# Mutations in a nanobody directed at a Streptomyces recombinase domain

The starting design was a 116-residue nanobody (VHH) for which no reliable placement on the target could be predicted. The target was a resolvase/invertase-type recombinase catalytic domain-containing protein from Streptomyces, possibly represented here by a single domain.

Target sequence: MTNQELPLIYGYMRVPRSHTDEELLALERGLQRFAASEGYQYATTFQEFVPGCTGAFGALVAELTRVGGRHVVVPTIDHLALHPLLQVHMLAKLELDAGAEVFEVVES

Starting nanobody sequence: QLQLVESGGGLVQAGGSMRLSCAASGTSSIKVMGWHRQAPGKQRELVAKINNDTAELDDSVKGRFTISRDNTKNTVYLQMNSLKVEDTAVYYCAAVLGRGSYKMYWGQGTQVTVSS

Predicted structure:
């Protein structure tokens, strides 16, 4: 089993109904490119389709807890939440429940 | 490595006031500082946060608590007035570091106990 090769990273993104399949794929490919460039094994993407909901975020936290995962990447921090207080709340939940930190995809 | 050191907790009677302090050392890239609290048997919750220019407080403490920052000491303060028994908790200083990575750092916590 080669699970010691690279640490896992999970993607999280919110997906507005207005996005085309091409736009969704482009966002996800950006997450995957970040993982490759930063030395992570990209595990999977959790996608939130319903505005204001956090069901996929909850599933992400559960998966990180299950496997001992420590790394999440988002396209921008606004994908966690638009309101700054909620952003801090979700960062805290990832850290406290799973020991996970969040990366933004940034232009290198 | 960022280190956060809280001070100022203790026992206070309901209706009283208390001021918590948190000094940060070891980095200059702090994006946001704030306070969370955890009451017995409950999850840790955000109380207040401050960036360079903007303070935001949870609705449950607005009008009673104030957050402020002393830039010369790299220290954040939580002024707690009109304390209630339900404010009893361990209070944790928190900081978010980041440009490209949003890592949460926590202090060790300070007990605040409000007696009736």
């Amino acid at each position: 089993m080669t699970n010691q090769e690279l640490p896992l990273i999970y993607g999280y993104m919110r997906v507005p109904r207005s996005h085309t399949d091409e736009e969704l794929l482009a966002l996800e490919r950006g997450l995957q490119r970040f993982a490759a460039s930063e030395g992570y094994q990209y595990a999977t993407t959790f996608q939130e389709f319903v505005p204001g909901c956090t069901g996929a975020f909850g599933a992400l936290v559960a998966e990180l807890t299950r496997v001992g995962g420590r790394h999440v990447v988002v396209p921008t921090i606004d994908h966690l939440a638009l309101h700054p207080l909620l952003q801090v709340h979700m960062l805290a939940k990832l850290e406290l429940d799973a020991g996970a930190e969040v990366f933004e995809v940034v232009e290198s | 490595q960022l280190q956060l050191v809280e001070s100022g907790g203790g026992l206070v009677q309901a209706g009283g006031s208390m001021r918590l302090s948190c000094a940060a050392s070891g980095t200059s890239s702090i994006k946001v500082m704030g306070w969370h609290r955890q009451a017995p048997g409950k999850q840790r919750e955000l109380v207040a946060k401050i960036n360079n220019d903007t303070a935001e407080l949870d609705d449950s403490v607005k009008g009673r608590f104030t957050i402020s920052r002393d830039n010369t000491k790299n220290t954040v303060y939580l002024q707690m007035n009109s304390l209630k028994v339900e404010d009893t908790a361990v209070y944790y200083c928190a900081a978010v570091l980041g440009r490209g990575s949003y890592k949460m750092y926590w202090g060790q916590g300070t007990q605040v106990t409000v007696s009736s």

Structures and binding effects alike were computed, not measured. Residues were numbered sequentially along each chain, not by an antibody scheme. Each mutant was made from, and compared with, the best design up to that point, termed the reference.

## Gly100 to Arg

Predicted affinity after the mutation of Gly100 to Arg, in CDR3, stood above that of the starting design. The nanobody now took up a defined position, with Arg100 lying against target Glu107 and forming a main-chain hydrogen bond to the backbone of target Glu104, a strand residue. Arginine probably suited this acidic region, and replacing glycine may also have restrained the loop. This mutant became the reference.

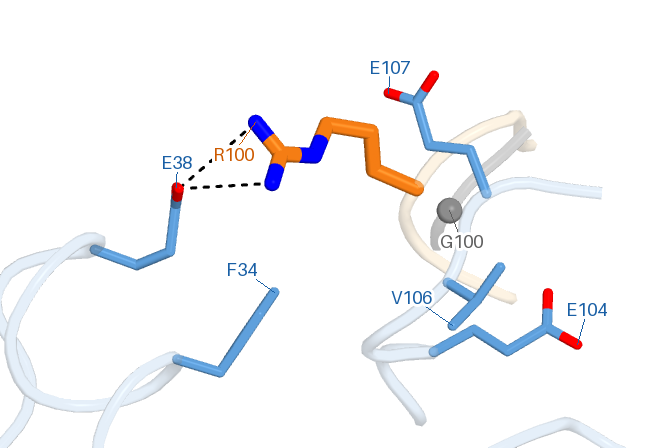
Gly100 to Arg, with the old residue in gray, the new side chain in orange, and target Phe34, Glu38, Glu104, Val106 and Glu107 in blue. Here and below, any dashes link polar atoms that lie close in one sampled model; only those that persist from model to model count as bonds in the text.

## Glu56 to Val

Where Glu56 in CDR2 was changed to Val, the modelled affinity slipped. The glutamate had rested against Pro84 and Leu85 in a target helix, whereas the mutant could not be placed reliably. Valine might have seemed the closer match for these nonpolar residues, so the loss suggested that the charge or shape of glutamate mattered.

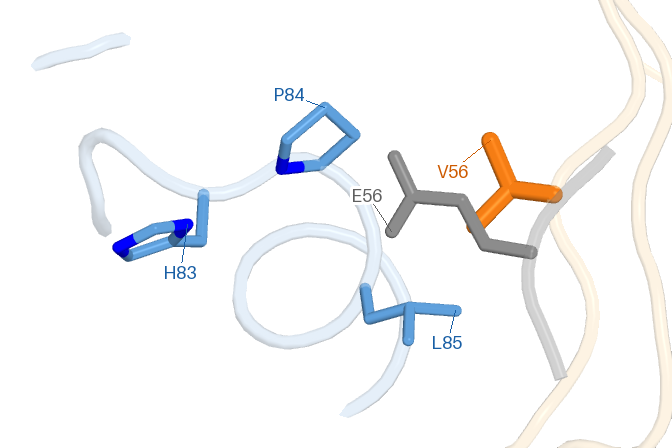
Glu56 to Val, shown with target His83, Pro84 and Leu85.

## Glu56 to Tyr

The predicted effect of mutating Glu56 to Tyr was to weaken binding greatly. The complex, in which Glu56 had met target Pro84 and Leu85, again lost its defined arrangement. A bulky ring may have been hard to accommodate beside the helix, although no dependable structure was available to show this. Glu56 was retained.

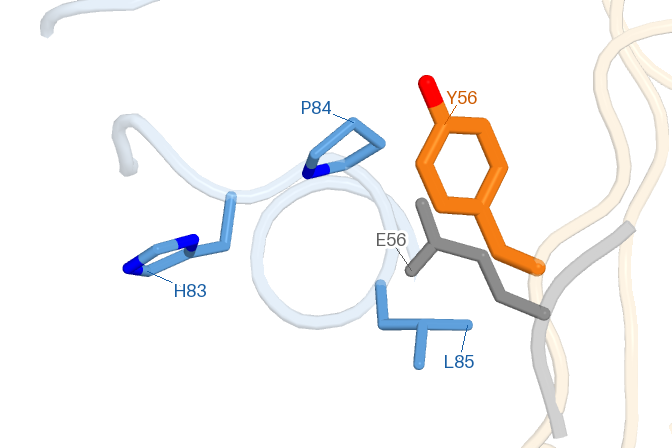
Glu56 to Tyr, shown with target His83, Pro84 and Leu85.

## Lys103 to His

For Lys103 to His, in CDR3, the computed verdict on binding was unfavorable. Lysine had lain against Glu101 on a target strand, and with histidine the nanobody's position became uncertain. Being shorter and mostly uncharged at neutral pH, histidine was probably a poorer partner for this acidic surface. The mutation was discarded.

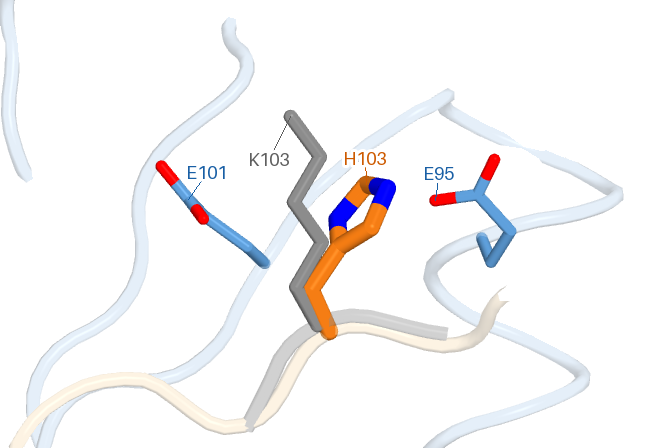
Lys103 to His, shown with target Glu95 and Glu101.

## Glu56 to Asp and Arg99 to Gly

Under the paired mutations Glu56 to Asp in CDR2 and Arg99 to Gly in CDR3, predicted binding was improved. The shorter Asp56 kept the negative charge and the contact with target Leu85, but not that with Pro84. Arg99 had only grazed target Glu107, and Gly99 had no persistent partner. Nearby, nanobody Ser101 gained a hydrogen bond to target Glu101, perhaps through a resettling of CDR3. Neither mutation was tested alone, so neither could be credited, and both were carried forward.

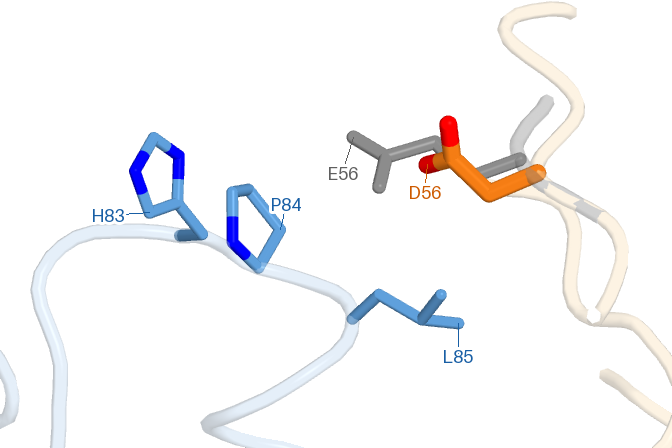
Glu56 to Asp, shown with target His83, Pro84 and Leu85.

## Lys103 to Val

With Lys103 changed to Val, modelled binding weakened. In the reference, this lysine formed a salt bridge with target Glu95 and touched target Glu101. Valine kept the latter contact but could not form the bridge, and a new salt bridge from nanobody Arg100 to target Glu107 did not compensate. Like the histidine mutant, this pointed to a need for a long, positively charged side chain, and Lys103 was kept.

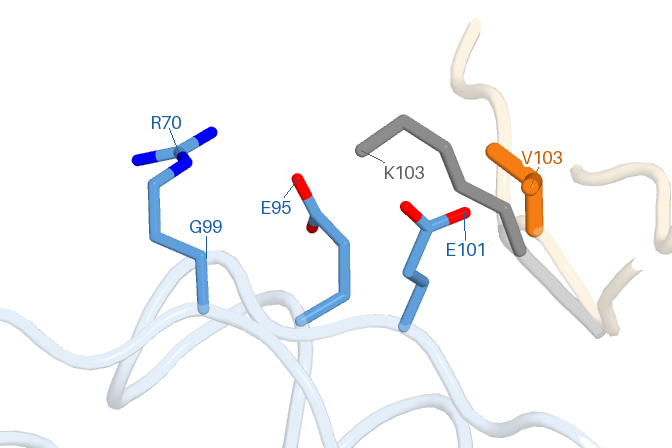
Lys103 to Val, shown with target Arg70, Glu95, Gly99 and Glu101.

## Ser101 to Asp

Predicted affinity after the mutation of Ser101 to Asp, in CDR3, stood about level with that of the reference. Both residues lay against target Phe103, but the serine's hydrogen bond to target Glu101 gave way to a close approach of two negative charges. Meanwhile, nanobody Arg100 gained contact with target Glu107 and a hydrogen bond to the backbone of target Val105, which may have offset the repulsion. The reference was unchanged.

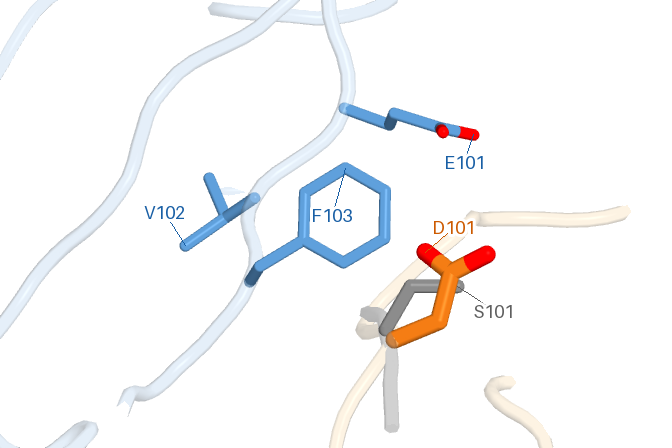
Ser101 to Asp, shown with target Glu101, Val102 and Phe103.

## Ser101 to Gly

Where Ser101 was changed to Gly, computed affinity was essentially preserved. Glycine lost the hydrogen bond to target Glu101 and only brushed target Val102 and Phe103. Together with the aspartate mutant, this suggested that the serine side chain contributed little overall despite its hydrogen bond. Ser101 remained in the reference.

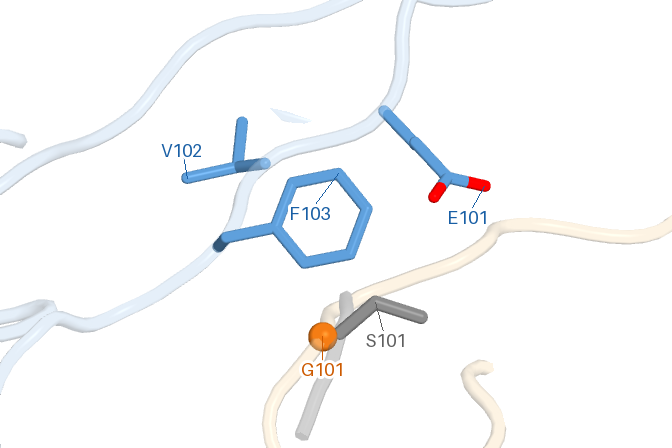
Ser101 to Gly, shown with target Glu101, Val102 and Phe103.

## Asp56 to Leu

The expected effect of mutating Asp56 to Leu was to weaken binding. Leucine reached both Pro84 and Leu85 of the target, where aspartate had touched only Leu85, and nanobody Lys49 gained a hydrogen bond to the backbone of target Pro84. These added contacts did not explain the loss, which nevertheless agreed with the earlier results of removing this acidic group. The mutation was not adopted.

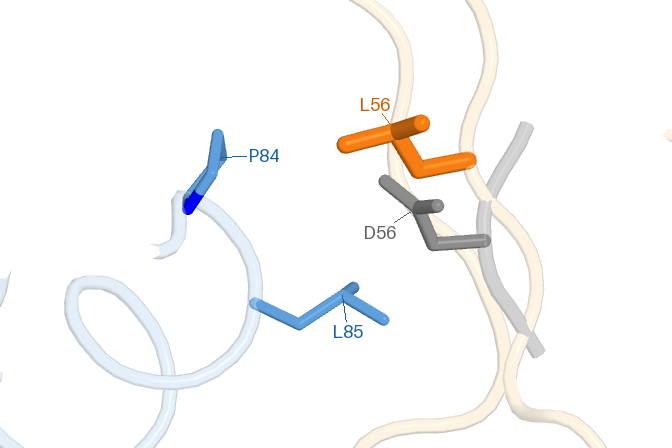
Asp56 to Leu, shown with target Pro84 and Leu85.

## Asp56 to Tyr and Gly99 to Ser

For Asp56 to Tyr combined with Gly99 to Ser, the predicted verdict on binding was strongly unfavorable. Asp56 had rested on target Leu85 and Gly99 had made no lasting contact, while the double mutant had no dependable binding geometry. Tyrosine had already fared poorly at position 56, but this mutant alone could not apportion the loss. Neither mutation was kept.

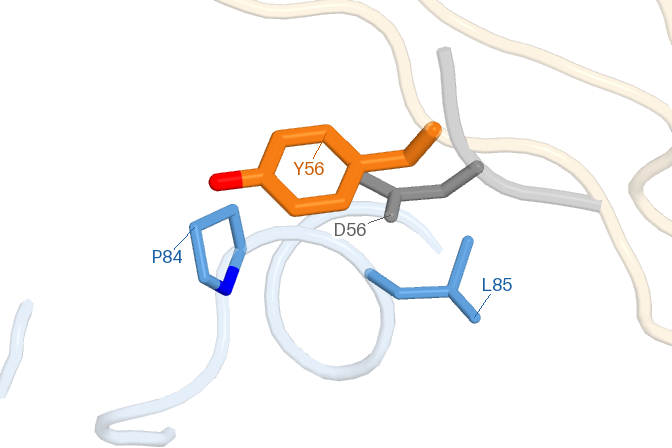
Asp56 to Tyr from the double mutant, shown with target Pro84 and Leu85.

## Arg100 to Tyr

Modelled binding under the mutation of Arg100 to Tyr was impaired. In this reference, arginine formed a salt bridge with Glu38 on a target helix. Tyrosine instead lay against target Val106 and made a backbone-to-backbone hydrogen bond with target Glu104. That bond was therefore not unique to arginine, whose advantage more likely lay in its positive charge. Arg100 was retained.

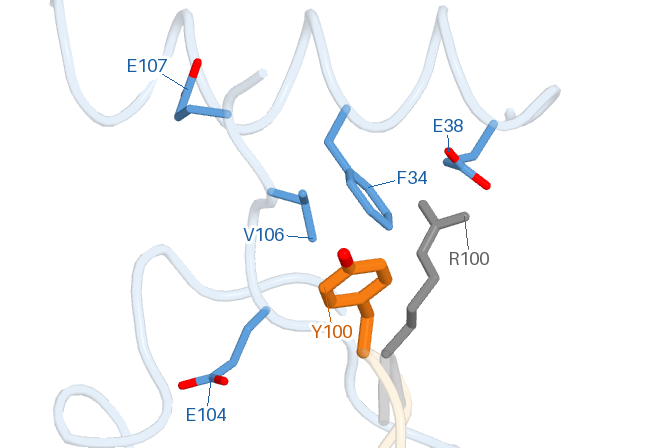
Arg100 to Tyr, shown with target Phe34, Glu38, Glu104, Val106 and Glu107.

## Met104 to Arg

With Met104 in CDR3 changed to Arg, predicted binding weakened sharply. Methionine had nestled against Leu91, Ala92 and Glu95 on a target helix, and the mutant could not be positioned with confidence. Although target Glu95 offered a possible charge partner, arginine would probably have had to bury its charge against a largely nonpolar patch. The mutation was discarded.

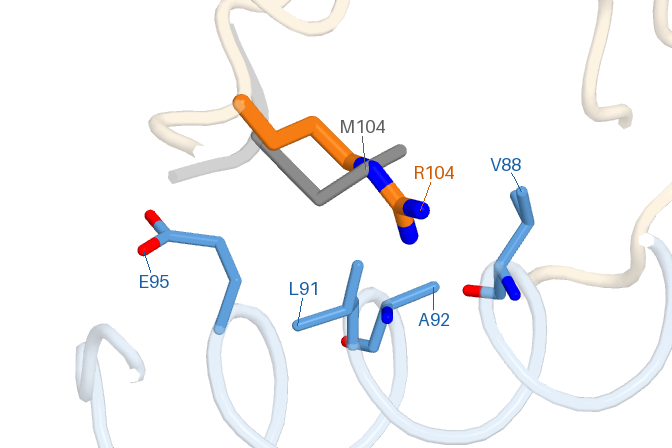
Met104 to Arg, overlaid on the earlier design's pose, with target Val88, Leu91, Ala92 and Glu95.

## Asp56 to Tyr

Computed affinity after the single mutation of Asp56 to Tyr stood below that of the reference. Aspartate had contacted target Leu85, and tyrosine once more left the complex poorly defined. The loss was smaller than in the double mutant, suggesting that Gly99 to Ser had added a cost of its own, at least alongside Tyr56. Asp56 was kept.

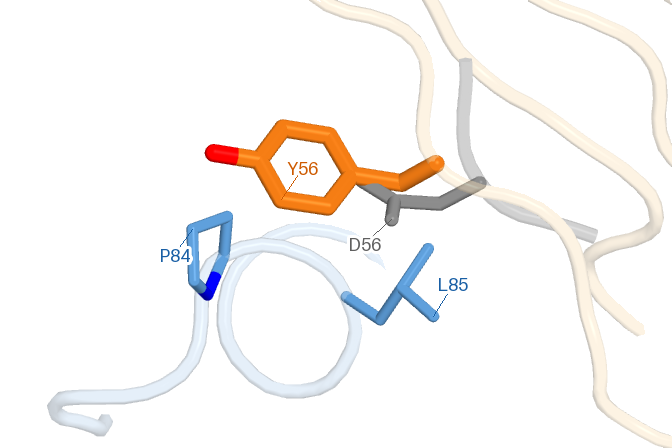
Asp56 to Tyr, shown with target Pro84 and Leu85.

## Gly98 to Asp

Where Gly98 in CDR3 was changed to Asp, predicted affinity climbed. Neither residue made persistent contact with the target, so direct interactions did not account for the gain. Aspartate allows fewer backbone conformations than glycine and may have helped to shape the loop. This mutant became the reference.

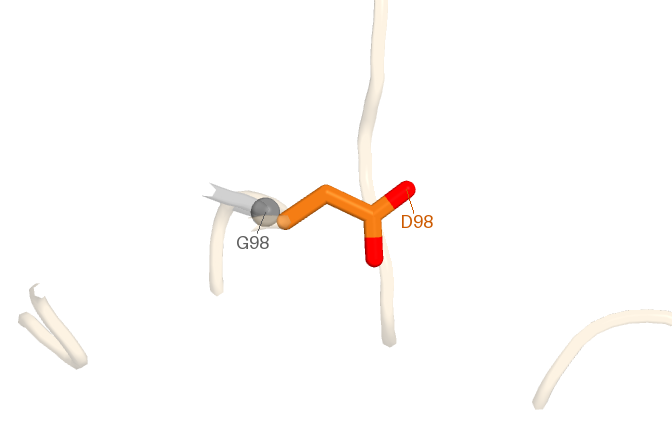
Gly98 to Asp, with no target residue near enough to be drawn.

## Val32 to Phe

The modelled effect of mutating Val32 to Phe, in CDR1, was to strengthen binding. Valine had not engaged the target consistently, whereas phenylalanine reached target Val88. The larger side chain probably bridged a gap and covered more of the helix's nonpolar face. The mutation was carried forward.

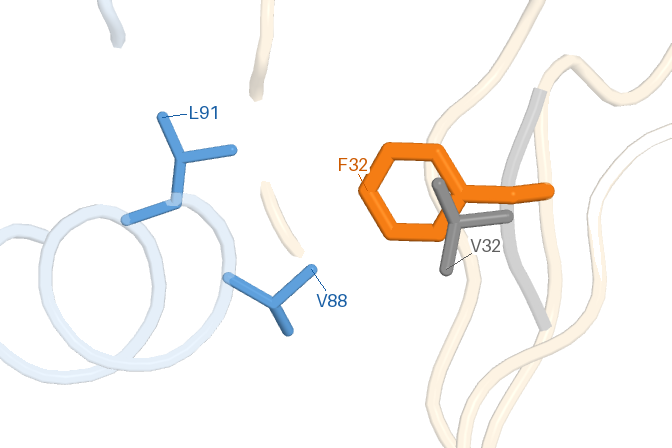
Val32 to Phe, shown with target Val88 and Leu91.

## Asn52 to Gly

For Asn52 to Gly, in CDR2, the computed verdict on binding was roughly neutral. Neither residue had a stable partner on the target, consistent with a side chain that contributed little to the interface. The reference kept Asn52.

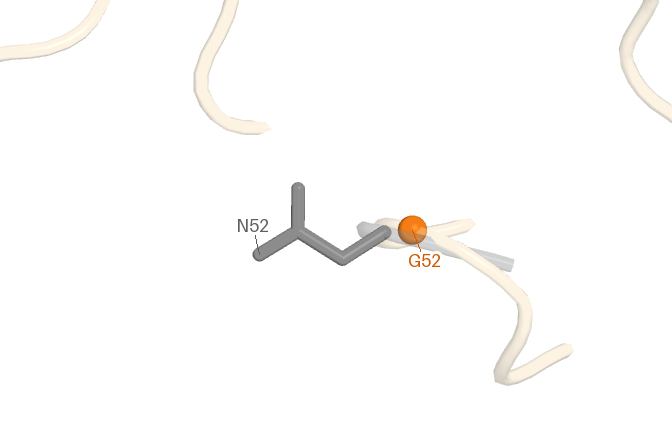
Asn52 to Gly, with no target residue near enough to be drawn.

## Leu97 to Pro

Predicted binding under the mutation of Leu97 to Pro, in CDR3, was improved. Neither residue touched the target steadily, and nanobody Met104 lost its contact with target Leu91, so the contacts offered no explanation. The proline ring restricts the backbone and may have favored the loop's bound shape. The mutation was retained.

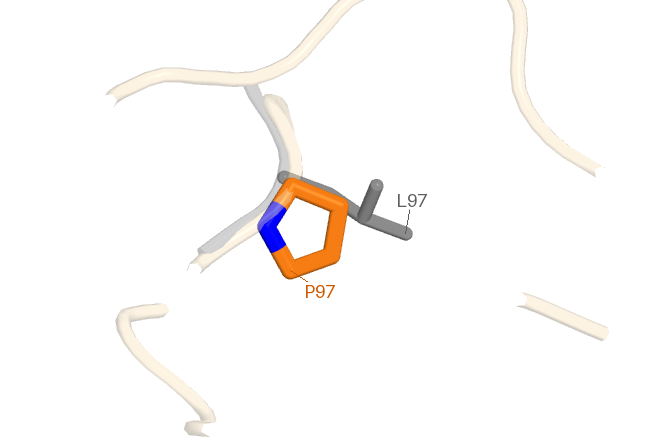
Leu97 to Pro, with no target residue near enough to be drawn.

## The final design and its interface

The Leu97 to Pro mutant was the best design overall and was predicted to bind far better than the starting nanobody. It also carried Val32 to Phe, Glu56 to Asp, Gly98 to Asp, Arg99 to Gly and Gly100 to Arg, and its interface was modelled with confidence.

Final nanobody sequence: QLQLVESGGGLVQAGGSMRLSCAASGTSSIKFMGWHRQAPGKQRELVAKINNDTADLDDSVKGRFTISRDNTKNTVYLQMNSLKVEDTAVYYCAAVPDGRSYKMYWGQGTQVTVSS

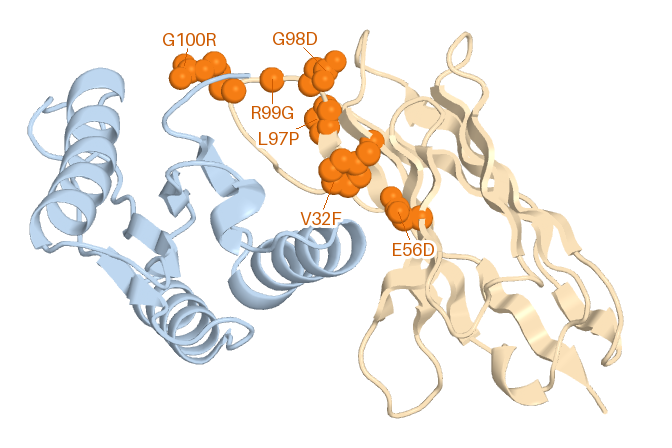
The whole final complex, with the target in pale blue, the nanobody in pale orange and the side chains that differ from the start as orange spheres.

Two adjoining target surfaces carried the interface. The first, rich in glutamates, was engaged by CDR3. Nanobody Arg100 formed salt bridges with target Glu38 and Glu107, Lys103 formed one with target Glu95, and Ser101 hydrogen-bonded to target Glu101. Nanobody Tyr102 paired its backbone with that of target Val102, hydrogen-bonded to target Glu104 and lay against target Ile77 and Leu91.

The second was the largely nonpolar helical face running from target Pro84 to Leu96. Nanobody Lys49 and Asp56 met its Pro84 end, Phe32 covered target Val88 and Leu91, and Met104 rested on target Ala92 and Glu95. The framework residues Arg44, Leu46 and Trp106 completed the contact, although they, like Lys49 and Tyr102, were not tested by mutation.

The predictions thus favored a binder with long, positively charged side chains at positions 100 and 103, a large hydrophobic ring at 32, a nonpolar side chain such as methionine at 104, and an acidic residue at 56. They also favored Pro97 and Asp98, possibly for loop shape, and tolerated the substitutions tried at 52 and 101. They argued against removing either positive charge, putting arginine at 104, or placing hydrophobic or aromatic residues at 56, even where these added contacts.